Tuning a minibinder against a bacterial ribosomal subunit interface protein

Target, the ribosomal subunit interface protein (possibly one domain of it): MKTNVTFRHFNSQHPNLQEAAKETASHFTKFFENISSADIEFINDEQKIVECKVIINKNVLKATGKSDDFHKSLHQVSDKIIRQLDKWKTKHYEKK

Starting 64-residue binder: SEEEDAQDAREPLPVLAIRAMETRDFLTKALTDGNGGYTPDTVRYFARNFARVTAHYERKRAAQ

The site was mostly helical. Target His27, Phe31 and Ile82 formed a largely nonpolar patch beside charged Asp79, Arg83 and Asp86, while His71, Lys72, Leu74 and His75 led toward a loop bearing Asp68 and Asp69. The binder met this surface mainly through its second and third helices. All structures and binding effects here were computed predictions, with nothing measured experimentally.

Step 1 made P12D in the starting design, the first incumbent, and predicted binding was reduced. Binder Pro12, in a loop, had grazed target Asp86. The aspartate found no lasting partner, and binder Glu11 stopped packing against target Arg83. Repulsion from Asp86 or a looser loop could have been responsible.

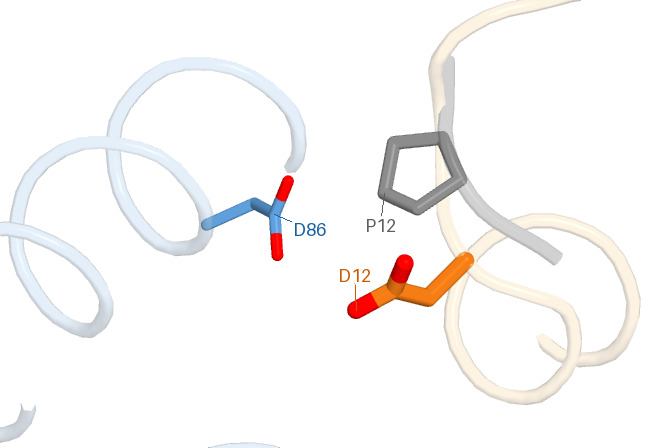
P12D near target Asp86, with the old side chain in gray, the new one in orange and the target in blue. Only one of the repeated predictions is pictured each time, with dashes for its possible hydrogen bonds; a bond that most other predictions lack is treated as absent in the text.

Step 2 tried F46Q, and the predicted effect was strongly negative. Binder Phe46, on the third helix, had rested against target His71, Lys72 and His75. The variant could not be placed reliably, but glutamine presumably lacked the broad nonpolar face that suits histidine rings and a lysine's carbon chain.

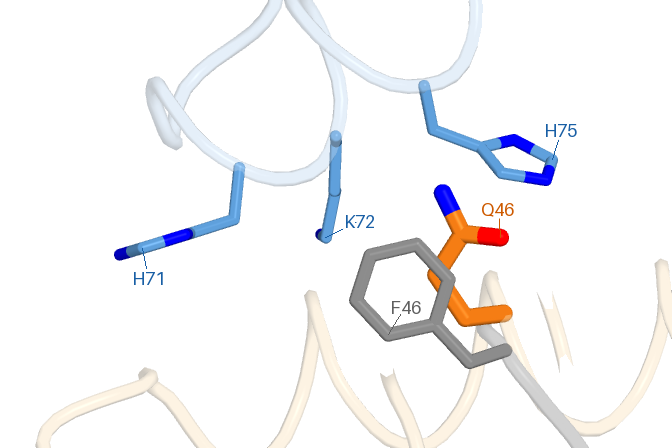
F46Q overlaid on the earlier pose, with target His71, Lys72 and His75.

In step 3, F46T reduced predicted binding. Again no dependable pose emerged. A small, branched threonine probably could not span the surface the phenyl ring had covered.

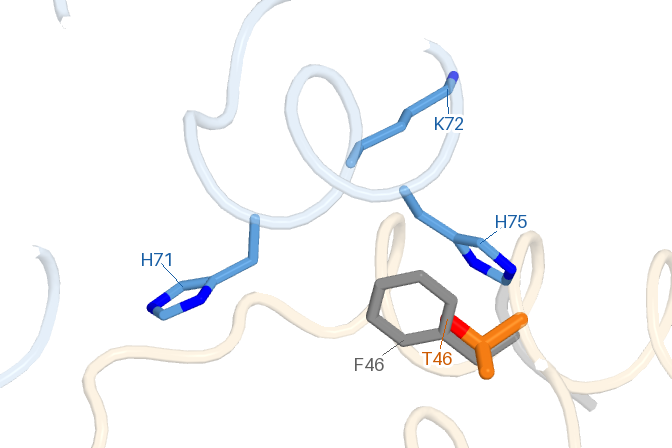
F46T beside target His71, Lys72 and His75.

Step 4 combined I18H/T23L, with a negative predicted effect. On the binder's second helix, Ile18 had touched target Phe31, and Thr23 had hydrogen-bonded to target His75. One swap put polarity by a nonpolar patch and the other removed a hydroxyl, but the pose was uncertain and neither could be blamed alone.

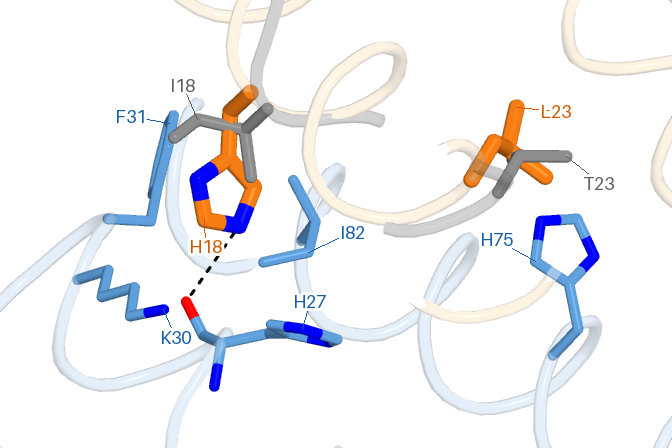
I18H/T23L among target His27, Lys30, Phe31, His75 and Ile82.

With V15H/D41W in step 5, predicted binding was reduced. Binder Val15, on the second helix, had leaned on target Phe31 and Asp86. Binder Asp41, on the third, had formed a salt bridge with target Lys72, which tryptophan could not supply. Without a trustworthy pose, the cause stayed open.

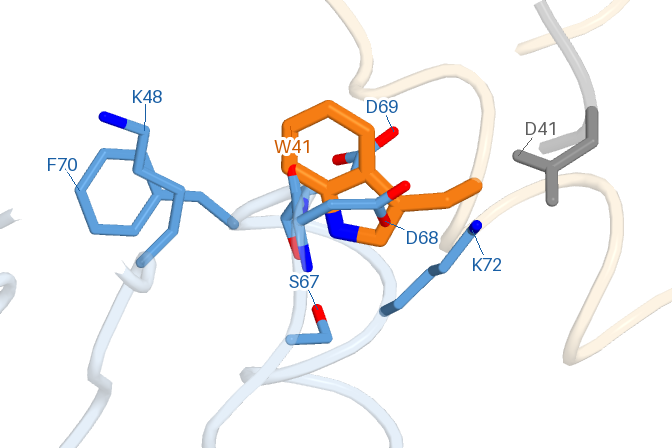
D41W overlaid on the earlier pose, near target Asp68, Asp69, Phe70 and Lys72.

Step 6, T42H/F46E, greatly reduced predicted binding. Binder Thr42, on the third helix, had hydrogen-bonded to target Asp69 and lain against Lys72. The new contacts were unresolved. Losing the binder's Phe46 ring fitted the earlier results, though the histidine may have added to the cost.

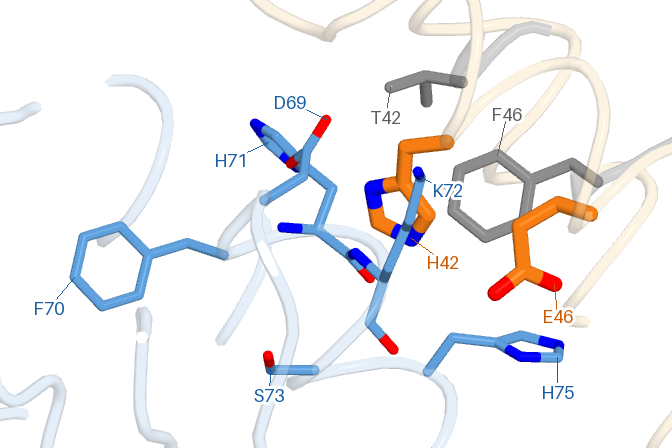
T42H/F46E overlaid on the earlier pose, near target Asp69, His71, Lys72 and His75.

Step 7 introduced R10K/I18M, and predicted binding was greatly improved. Binder position 10, on the first helix, had no persistent target contact before or after. Where binder Ile18 had reached only target Phe31, Met18 also reached Phe32 and Ile82. Binder Met21 and Glu22 gained packing nearby, although Val15 left target Phe31 and binder Phe46 left target Lys72. A flexible, nonpolar methionine filling the patch was the likelier explanation, but it was never tested alone. Both swaps entered the new incumbent.

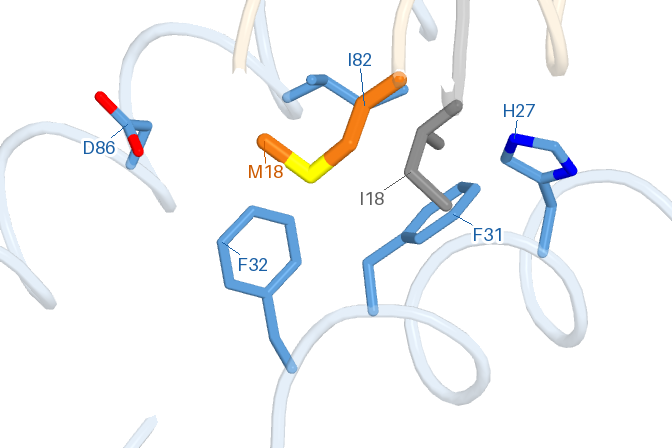
I18M with target His27, Phe31, Phe32, Ile82 and Asp86.

For P12Y/F26E in step 8, the predicted effect was strongly negative. Binder Phe26, on the second helix, had covered target Leu74, His75 and Ser78. No reliable pose was found. Burying a carboxylate against leucine would be costly, though the loop swap may also have mattered.

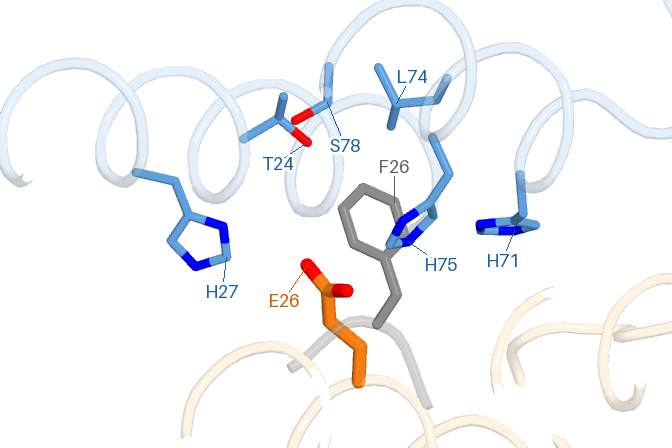
F26E near target Thr24, His27, Leu74, His75 and Ser78.

Step 9 tested F46I, which sharply reduced predicted binding. The incumbent's ring lay against target His71 and His75, whereas isoleucine only brushed His75. Despite new contacts nearby, binder Thr23 lost its hydrogen bond to target His75, and binder Asp41 its salt bridge to target Lys72. Hydrophobicity alone seemed insufficient without the ring's shape and reach.

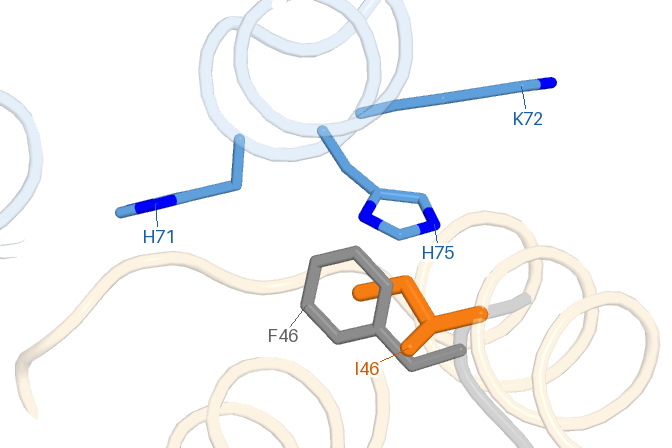
F46I beside target His71, Lys72 and His75.

In step 10, K29H/D41S had a large negative predicted effect. Binder Lys29, on the second helix, had formed salt bridges with target Glu19 and Glu23, while histidine only packed against and hydrogen-bonded to Glu23. Binder Ser41 scarcely reached target Lys72, the aspartate's former partner. Lost charge pairing was a plausible cause, with each swap's share unknown.

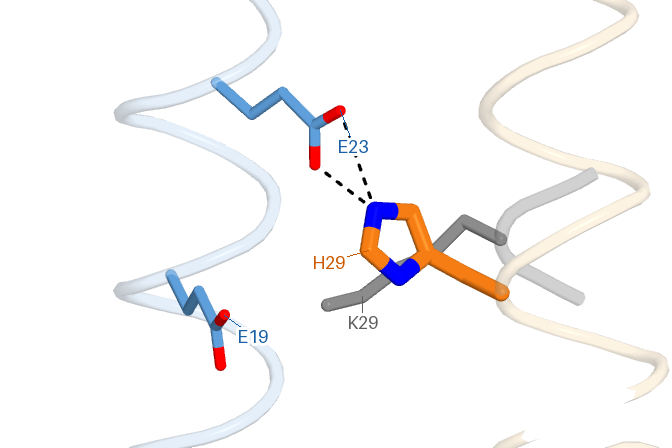
K29H with target Glu19 and Glu23.

Step 11 paired F26W/N35S, and predicted binding was reduced. Binder Trp26 kept target Leu74 and His75 but lost Ser78. In the binder's loop, Ser35 only skimmed target Asn16, where Asn35 had made a backbone hydrogen bond. Binder Glu11, Val15 and Met18 also lost packing, suggesting that the bulkier ring or altered loop shifted the fit.

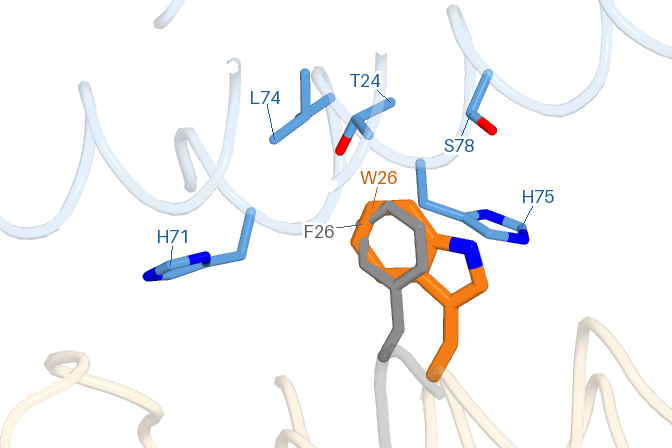
F26W among target Thr24, His71, Leu74, His75 and Ser78.

Step 12 was E22V, and the predicted effect was positive. Binder Glu22, on the second helix, had contacted target His27, Ser78 and Ile82 and hydrogen-bonded to Ser78, but sat close to negatively charged Asp79. Valine kept only His27. Elsewhere, binder Arg19 gained packing with target Ile82 and binder Tyr45 with target His75, while binder Met18 traded target Phe32 for Lys30. Relief of charge repulsion may have outweighed the lost contacts. Val22 joined the incumbent.

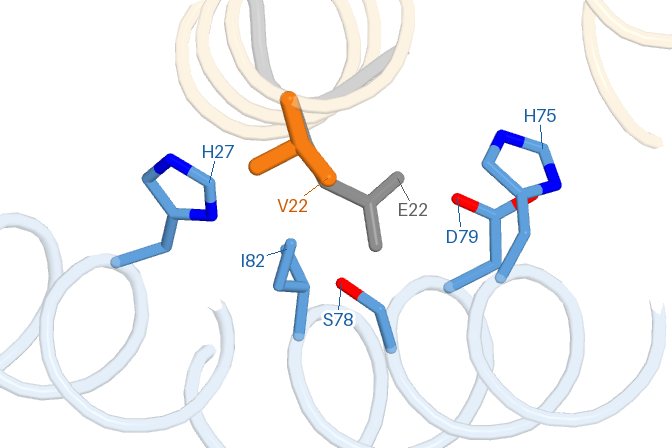
E22V with target His27, His75, Ser78, Asp79 and Ile82.

In step 13, F26I reduced predicted binding. Phenylalanine had spanned target Leu74 and His75, but isoleucine reached only His75, and binder Thr23, Asp25 and Thr42 lost packing too. Together with the glutamate and tryptophan variants, this suggested a space best suited to a medium-sized aromatic ring.

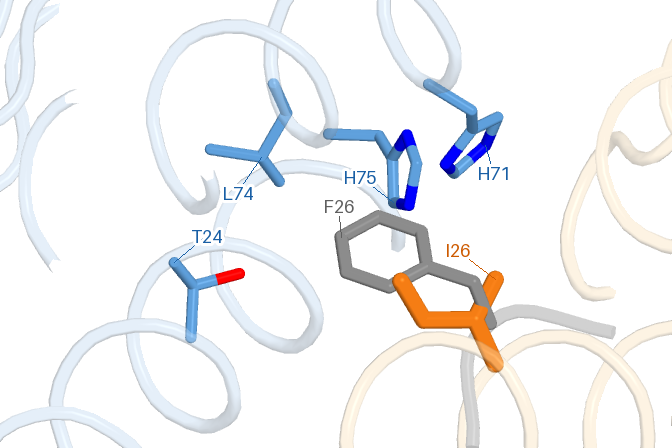
F26I near target Thr24, His71, Leu74 and His75.

Step 14 brought Q7D/T23Y, with a strongly negative predicted effect. On the binder's first helix, Asp7 lost the faint contact Gln7 had made with target Arg83. Binder Tyr23 still touched target His75 but hydrogen-bonded to Asp79 instead, and binder Tyr45 and Asn49 came away from target His75. The larger side chain may have crowded out the third helix, although the swaps were not separated.

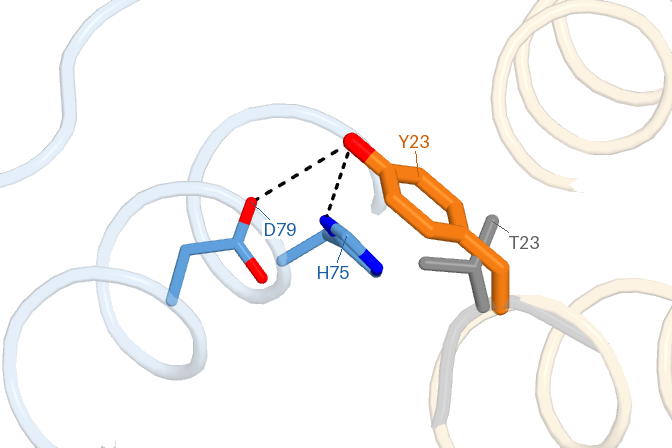
T23Y with target His75 and Asp79.

After V15R/Y45Q in step 15, predicted binding was essentially unchanged. Binder Arg15 gained a salt bridge to target Asp86 and packing with Arg83 and Lys87, but approached the positive charge of Lys87. On the third helix, binder Gln45 merely grazed target Lys72, where tyrosine had covered Lys72 and His75. Gains and losses may have cancelled, and neither swap was kept.

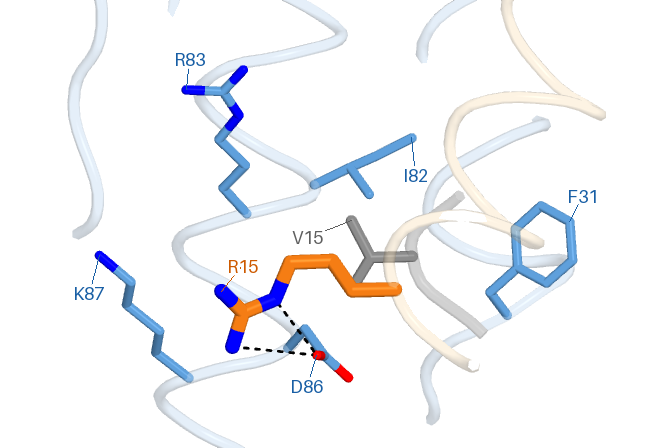
V15R among target Phe31, Ile82, Arg83, Asp86 and Lys87.

Step 16 made T42N, and predicted binding was improved. Binder Asn42 retained the hydrogen bond to target Asp69 while giving up threonine's packing against Asp69 and Lys72. Binder Gly36 gained a backbone hydrogen bond to target His71, and binder Met18 left target Lys30. The binder's loop may have settled better, but the contacts did not clearly explain the gain. The swap was carried forward.

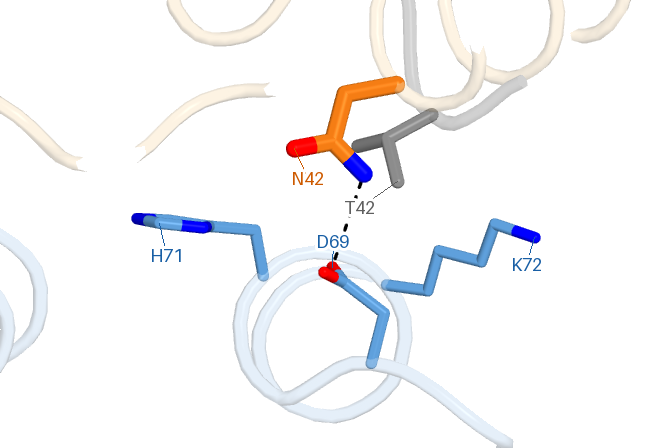
T42N beside target Asp69, His71 and Lys72.

Step 17 tried Y38M, and the predicted effect was negative. Both side chains at this binder loop position lay against target His71. Some packing appeared elsewhere, but binder Asp25 lost its packing with target His27, as did binder Tyr45 with target His75. A rigid ring may have seated the loop better than a flexible chain. The incumbent stayed.

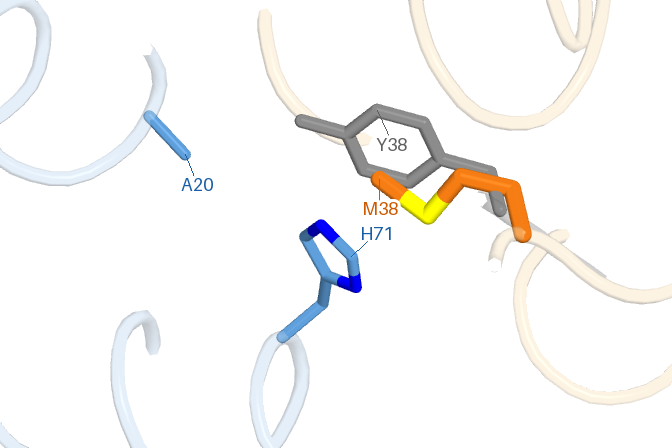
Y38M with target Ala20 and His71.

The best design overall carried R10K/I18M/E22V/T42N, with a confidently modelled interface and predicted binding greatly improved over the start.

Its sequence: SEEEDAQDAKEPLPVLAMRAMVTRDFLTKALTDGNGGYTPDNVRYFARNFARVTAHYERKRAAQ

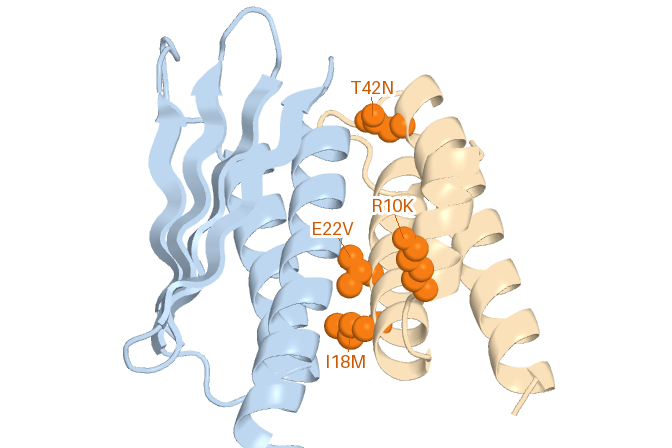
The whole final complex, with the target in pale blue, the binder in pale orange and side chains that differ from the start as orange spheres.

The predictions favored a binder with aromatic rings around target His71, Leu74 and His75, namely phenylalanine at binder positions 26 and 46 and tyrosine at 38. Toward target His27, Phe31 and Ile82, they favored nonpolar side chains: valine at binder position 22 and a flexible methionine at 18, the latter tested only alongside Lys10. Around that core, the best model kept compact hydrogen bonders, binder Thr23 and Asn42, for target His75 and Asp69. It also paired binder Glu11, Arg19, Lys29 and Asp41 with target Arg83, Asp79, Glu23 and Lys72, respectively.

The predictions disfavored replacing any of those rings, even with another hydrophobic residue, and placing acids at binder positions 12 or 22, near target aspartates. On the weaker evidence of paired swaps, they also argued against extra bulk at binder positions 23 and 26 and against giving up the salt bridges at 29 and 41.